# Reading the interface between a nanobody and a helix-turn-helix protein

The target is a bacterial helix-turn-helix domain-containing protein. The site of interest spans a short strand, the glycine-rich loop leading into it, and nearby helix and loop residues, some charged and some hydrophobic.

Target sequence: MQTQRDPDYYDRLIDEKEAASYLCYSVRALQNWRVRGGGPLFIKVSGRSVRYTRRDLQQWIADKRVANTGAALS

The binder is a 125-residue nanobody, numbered sequentially along its chain rather than by an antibody scheme.

Starting sequence: QVQLQESGGGLVQPGSSLRLSCAASGFTFSEHAMHWVRQAPGKGPEWVSIIYRSATSANYATSVKGRFSISRDNPSKTLYLQMNSLRPEDSAVYYCARIKRSRSPGSNEIKFKYRGQGTQVTVSS

Co-folded model of the target and the binder:
Amino acid sequence: MQTQRDPDYYDRLIDEKEAASYLCYSVRALQNWRVRGGGPLFIKVSGRSVRYTRRDLQQWIADKRVANTGAALS
Amino acid sequence: QVQLQESGGGLVQPGSSLRLSCAASGFTFSEHAMHWVRQAPGKGPEWVSIIYRSATSANYATSVKGRFSISRDNPSKTLYLQMNSLRPEDSAVYYCARIKRSRSPGSNEIKFKYRGQGTQVTVSS
């Protein structure tokens, strides 16, 4: 668990630049997913400004892996 | 039933301080991050701040960073917002809230999971 030194690490709000870096995707990819759907969950904090959490980013990655390999399993 | 009740608002002059409180009941307060959101007349809701479950860290909107301080007392189920150096643009109804996350394109407005009735803050000379 990476929460030992920062108990809020996975729940901390991060901006789209940091979220893109965490996922190893571009900011543009995140922006496109917000328009088309299918991306990680986000919170609007003002009209054009959004935030993510690492917990939601990890869940989104996990959901993609399950959808690719385990769609028949759940 | 989940209830959130804000208090501590008022009419103050620019440069003044106010401390808002929010009493929470009907859910396990200590297990949730809590937010302050404000809404000025004729505008959509504006996110102000979050405090995390641990009460040791918080984030702020750039418009209030350095002037506002969020805190919580988990045993008493109370959320606080200390507002210093108040400006006329801080005038709004302030809500304590739990916020919904978005999955895809939709409204430009913040979606509340729960919020209180709000407390009015008016900053004017």

Every structure and binding outcome here comes from prediction, and none has been measured. Each candidate adds several edits to the parent, the best design so far, and is compared with it.

## The starting footprint of CDR2 and CDR3

The first candidate combines I50F, R101G, P105A and S107R. In the parent, I50 rests on target L13, while R101 lies across target L41 and I43 and forms a salt bridge with D56. P105 meets target R34, V35 and R36, and the S107 backbone hydrogen-bonds to target K44. This variant is predicted to bind far less avidly than the parent. No reliable pose emerges, though glycine would forfeit both the arginine's packing and its charge.

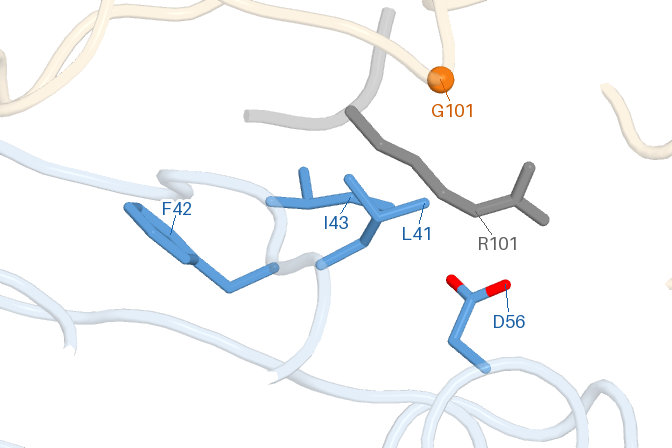
R101G laid onto the parent's pose near target L41, F42, I43 and D56, with the old side chain gray, the new one orange and target residues blue. Dashes in these pictures mark polar contacts in a single prediction; the description keeps to bonds found in a majority of the models.

Next come I50L, N59H, R101K and S104R. Two revisit the positions above, while N59 grazes target R12 and L13, and S104 grazes target F42. With these edits, the complex is expected to be much less stable. The binder cannot be placed with confidence. Leucine and lysine preserve hydrophobicity and charge, so exact shape may matter, but the other edits could equally be responsible.

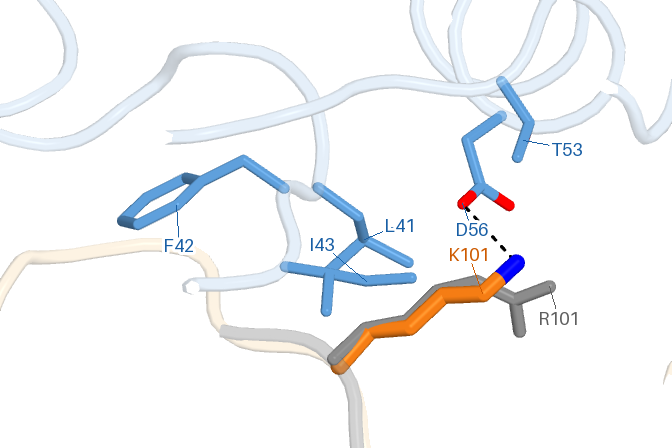
R101K beside target L41, F42, I43, T53 and D56.

Y52R, S104V and P105W alter both loops. The binder's Y52 sits against target D8, D11 and R12 and hydrogen-bonds to the backbone of L13. Relative to the parent, the trio sharply lowers predicted affinity. There is no trustworthy pose to inspect, but a flexible cation near target R12 seems a poor substitute for a flat ring.

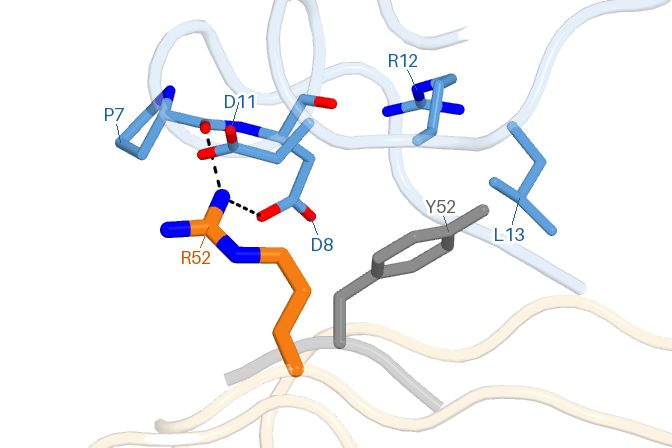
Y52R among target P7, D8, D11, R12 and L13.

Y52P, S107G and N108S replace the same tyrosine and the two residues that hydrogen-bond to target K44. Modelled binding deteriorates greatly, and the pose is again uncertain. Proline lacks tyrosine's reach and hydroxyl group, and it may also distort CDR2.

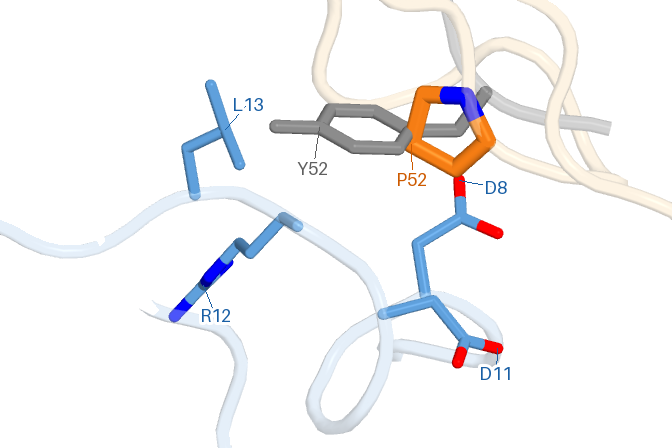
Y52P beside target D8, D11, R12 and L13.

## CDR3 and the target's strand edge

K100D, R103V and N108A all fall in CDR3. K100 has no lasting target contact, R103 leans on target L41, and N108 bonds to target K44. The edits make predicted binding much stronger, and this candidate becomes the parent.

The pose shifts. V103 still meets target L41, while A108 settles against L41 and F42 and forms a backbone-to-backbone hydrogen bond with F42, a bond that binder S102 gives up. Binder E109 gains packing with target F42 and K44, and I110 with target L41. Meanwhile R101 leaves target I43, and S57 loses its bond to target D8. A smaller residue at 108 and less positive charge may let the loop lie closer along the strand edge, though no edit can be credited alone.

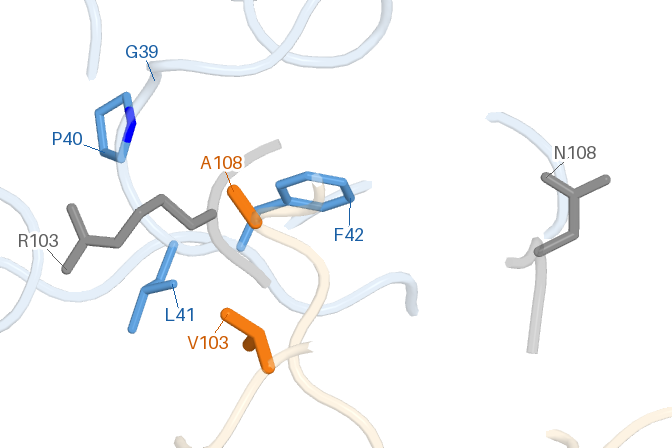
N108A and R103V near target G39, P40, L41 and F42, with the old binder laid onto the new pose.

V103R, A108G and E109Y act on that new arrangement, replacing residues that touch target L41, F42 and K44. The variant is expected to bind less avidly than its parent. G108 keeps the backbone bond but loses alanine's packing, and R103 finds no steady partner. Y109 keeps glutamate's contacts, and binder G106 gains a backbone bond to target G38. Thinner coverage of target L41 is a plausible cost.

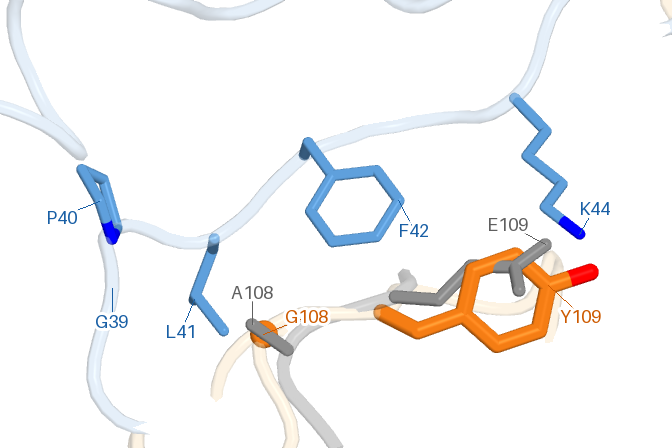
A108G and E109Y beside target G39, P40, L41, F42 and K44.

I50V, Y52N and I99L change the two CDR2 residues at target L13, plus a CDR3 residue resting on target I43. If the binder takes on all three, the complex is predicted to be far less stable. No dependable pose results. Shrinking both CDR2 side chains may leave the surface around target L13 poorly filled.

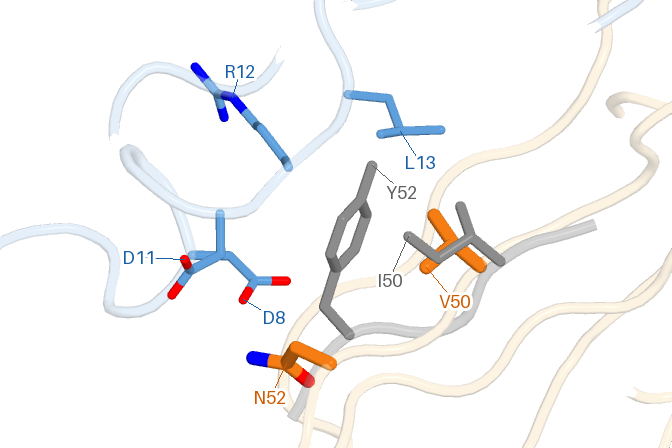
Y52N and I50V near target D8, D11, R12 and L13.

Another candidate carries I99L, P105Y, I110L and F112L. I99, I110 and F112 all touch target I43, and I110 also covers target L41 and F42 and pairs with the F42 backbone. P105 has no steady contact in this parent. Computed affinity falls far below baseline, with no clear pose. Reshaping three clustered hydrophobic residues could spoil their fit, or losing proline could alter the loop.

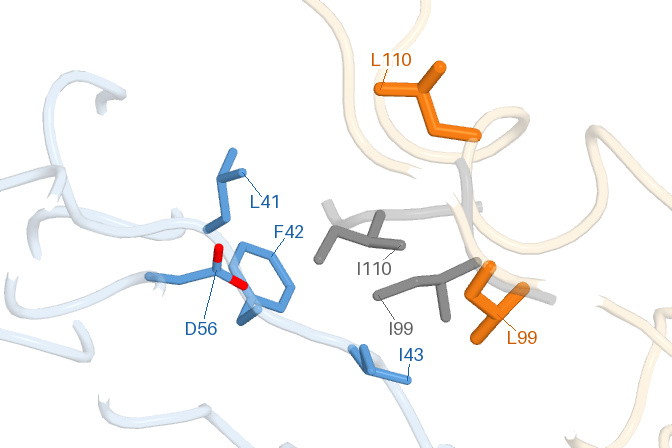
I110L and I99L laid onto the parent's pose beside target L41, F42, I43 and D56.

## The glycine-rich loop and the hydrophobic patch beside it

S54L, N59D, A108S and K113D span both loops. S54 hydrogen-bonds to target D8, N59 brushes target L13, A108 lies on target L41 and F42, and K113 has no regular partner. Predicted binding improves, and all four edits pass into the new parent.

L54 rests on target P7 while keeping a backbone bond to D8, and D59 forms a salt bridge with target R12. S108 retains alanine's contacts and adds a hydrogen bond to the backbone of target G39. D113 makes no steady contact, and R101 stops packing against target D56 but keeps the salt bridge. The gain plausibly comes from several small, chemically well-matched additions.

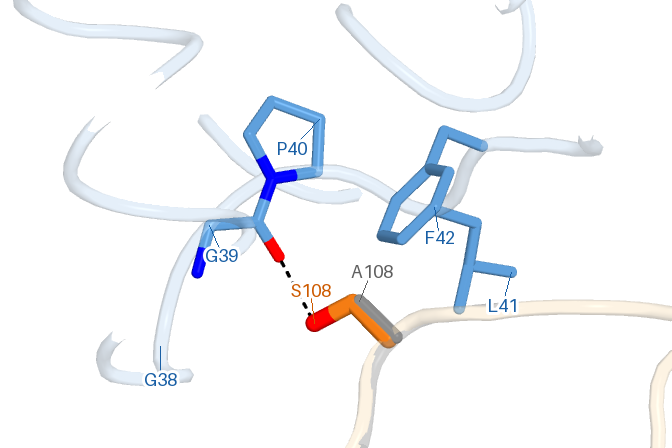
A108S beside target G38, G39, P40, L41 and F42.

A55D, G106N and I110W follow. A55 touches target P7 and bonds through its backbone to D8, G106 skims target G37, and I110 covers target L41 through I43. These edits make modelled binding much weaker. W110 reaches further, adding target L13, T53 and a hydrogen bond to D56, and N106 still skims G37. But the pose shifts: D55 disengages, D59 loses its salt bridge, and framework W47 loses its backbone bond to target V45 while gaining contact with I43. Tryptophan may wedge the partners out of register, and D55 may be repelled by target D8.

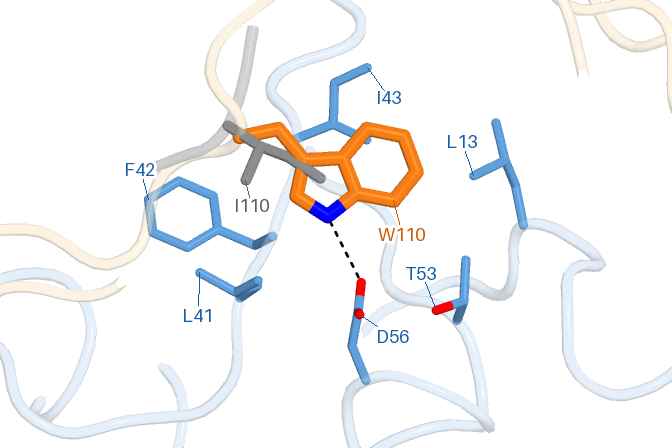
I110W among target L13, L41, F42, I43, T53 and D56.

L54S, V103R and S108N restore three starting residues. In the parent, L54 covers target P7, V103 grazes target L41, and S108 bonds to target G39. The variant is predicted to bind less avidly. S54 gives up the P7 packing, yet it and S57 bond to target D8, R103 lies against target L41, and N108 bonds to both target G38 and G39. The extra polar contacts may not repay the cost of shedding water.

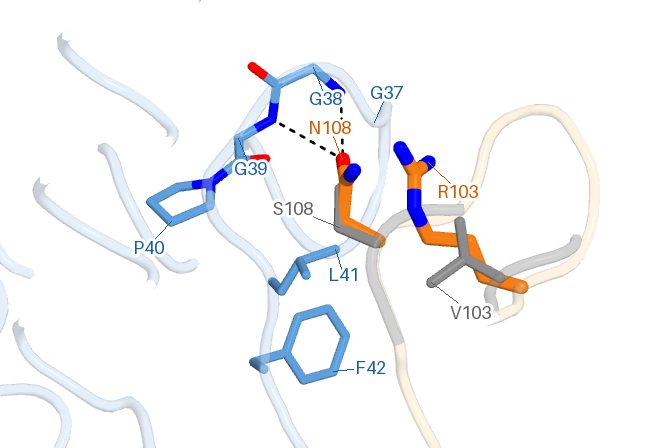
S108N and V103R along target G37 through F42.

R53H, I99M, I110Y and F112W change a residue that just reaches target D8 and all three that surround target I43. Given these edits, the computed complex is far less stable. H53 brushes target D8 and D11, and the other three keep their partners, so the contacts do not explain the drop. Crowding by the larger rings is one possibility.

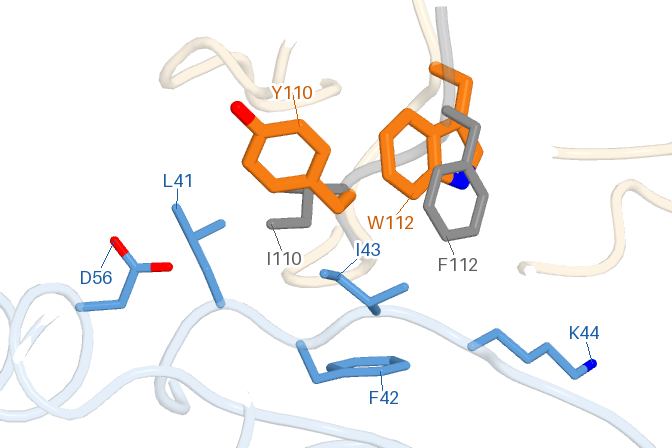
I110Y and F112W near target L41, F42, I43, K44 and D56.

I99L, S104G, S108D and I110M stay within CDR3. S104 has no steady contact here, while the others line the target from G39 to I43. Against the parent, the set lowers expected affinity. D108 spreads over target G37 through G39, bonding to the G38 and G39 backbones, and L99 and M110 keep their partners, but binder F112 loses target I43. That loss, or a partly buried charge at 108, could account for the decline.

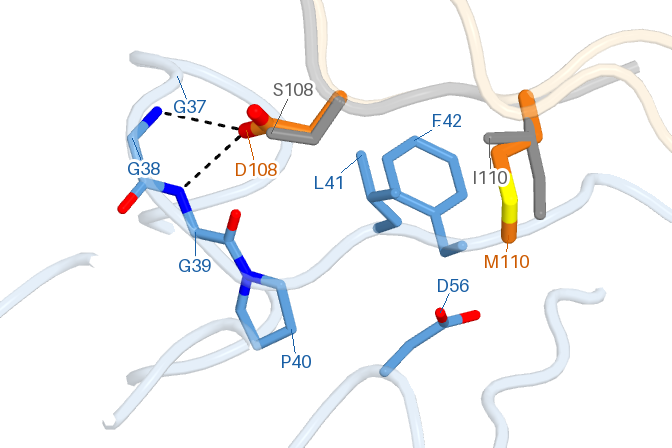
S108D and I110M beside target G37 through F42 and D56.

## Charged partners and the flanks of the interface

D59N, R101Y and S108N replace the residues that form salt bridges with target R12 and D56, along with the serine at target G39. Predicted binding deteriorates sharply. N59 only grazes target R12, Y101 rests on target L41, and N108 adds a bond to target G38. Both salt bridges are gone, which probably explains why this candidate fares worse than the earlier one containing S108N.

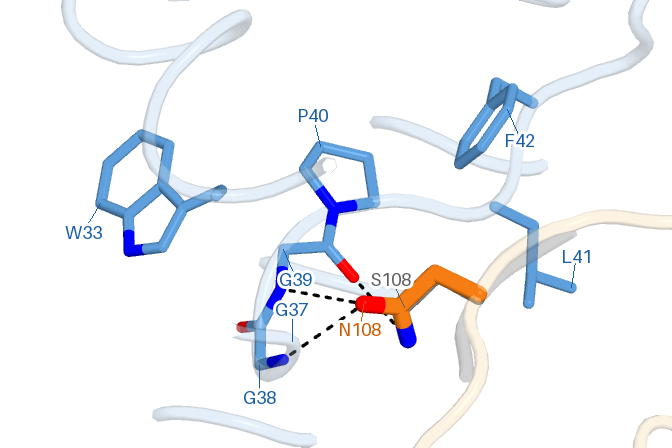
S108N near target W33 and G37 through F42.

L54S, A55G, I99L and I110L trim the two residues on target P7 and D8 and swap two isoleucines on target I43 for their isomer. The edits make little difference to predicted binding, and the parent stays. S54 and G55 lose steady contact, while S57 regains its bond to target D8. Both leucines hold target I43, and L110 keeps the backbone bond to target F42, though not the packing there. The CDR2 tip appears forgiving, and the earlier loss with these two leucines may owe more to P105Y or F112L.

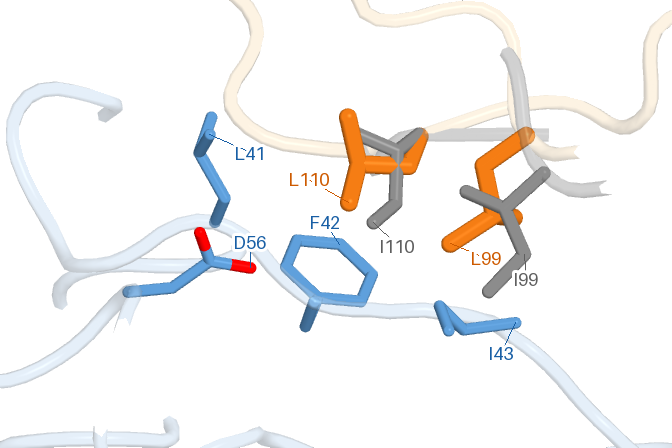
I110L and I99L beside target L41, F42, I43 and D56.

L54S, D100K, V103R and F112L come next. L54 and F112 touch target P7 and I43 respectively, V103 skims target L41, and D100 has no steady partner. This variant is expected to bind far less avidly. S54 and L112 keep their contacts and S57 bonds to target D8, while K100 and R103 engage nothing steadily. Elsewhere, W47 loses its backbone bond to target V45 and D59 its salt bridge. Added positive charge in CDR3 may disturb the binder's seating indirectly.

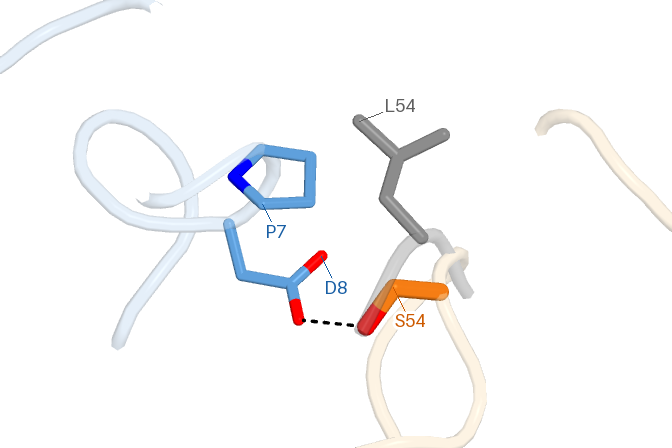
L54S beside target P7 and D8.

A55G, I99L, S108N and F112L alter contacts with target P7, I43, G39 and again I43, respectively. With them, the modelled complex is less stable. L99 holds target I43 and N108 adds packing along the glycine-rich loop, but G55 and L112 disengage. Since A55G and I99L also appear in the neutral candidate, suspicion falls on positions 108 and 112.

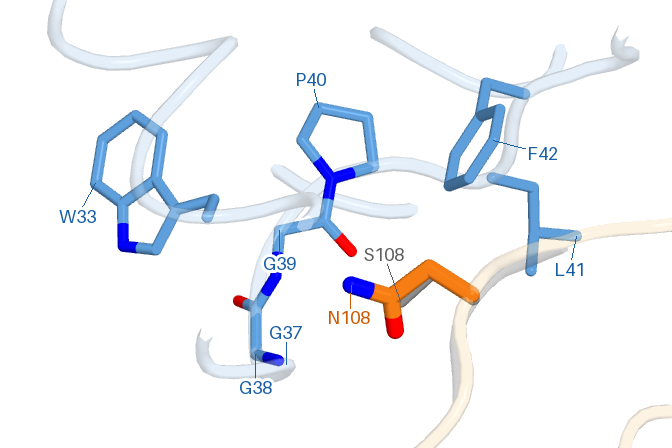
S108N with target W33 and the stretch from G37 to F42.

Y52R, L54V and D59I concentrate on CDR2, where Y52 lies against target D8, D11 and R12, L54 covers target P7, and D59 pairs with target R12. Predicted affinity drops far below the parent's, and no pose is convincing. Target R12 would lose an acidic partner and gain a like-charged neighbor, a likely penalty.

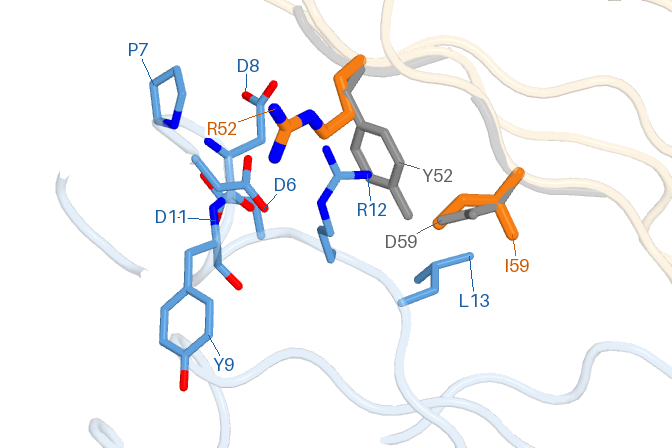
Y52R and D59I laid onto the parent's pose near target P7, D8, D11, R12 and L13.

I50Y, S57Q and F112V change the isoleucine on target L13, the serine bonded to target R12 and the ring on target I43. Computed binding deteriorates greatly. Without a reliable pose the cause is uncertain, but the larger CDR2 residues may crowd the target while valine falls short of I43.

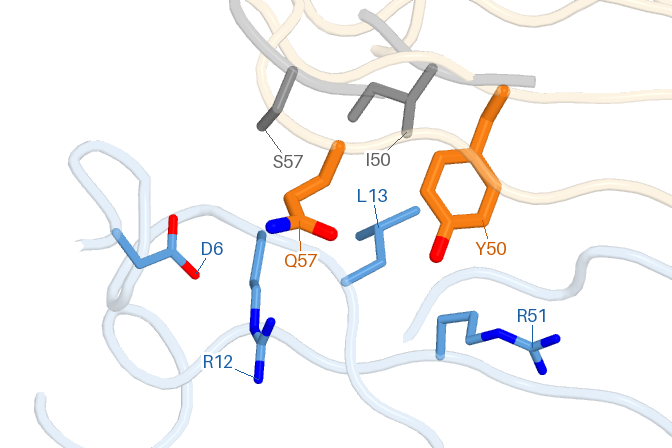
I50Y and S57Q near target D6, R12, L13 and R51.

## The interface as a whole

The best design carries K100D and R103V from one accepted candidate and S54L, N59D and K113D from the other, with position 108 passing from asparagine through alanine to serine. It is predicted to bind far more strongly than the start, with a confidently modelled interface.

Final sequence: QVQLQESGGGLVQPGSSLRLSCAASGFTFSEHAMHWVRQAPGKGPEWVSIIYRLATSADYATSVKGRFSISRDNPSKTLYLQMNSLRPEDSAVYYCARIDRSVSPGSSEIKFDYRGQGTQVTVSS

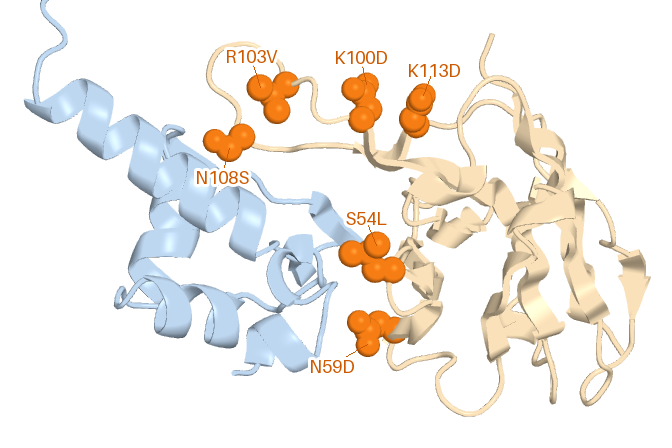
The final complex, with the target pale blue, the binder pale orange and side chains that differ from the start as orange spheres.

The predictions favor a binder that pairs with the target's backbone at both ends of the short strand: W47 with target V45, and positions 108 and 110 with target F42. Around target L41 and I43, they favor medium aliphatic side chains at 99 and 110, either isoleucine or leucine, with phenylalanine at 112. Position 108 does best with serine or alanine, small but still able to pack, while E109 covers target F42 and K44.

In CDR2, they favor I50 on target L13 and Y52 against target D8, D11 and R12, since every candidate that changes either lacks a reliable pose. The tip at 54 and 55 seems more permissive. Opposite charges complete the fit, with binder D59 facing target R12 and binder R101 facing target D56.

Because the edits come in groups, the warnings are inferences too. The predictions disfavor large aromatics at 110, replacing F112, glycine, asparagine or aspartate at 108, and restoring positive charge at 100 and 103. Extra contacts at one position seem to count for little when they come at the expense of backbone pairing and salt bridges elsewhere.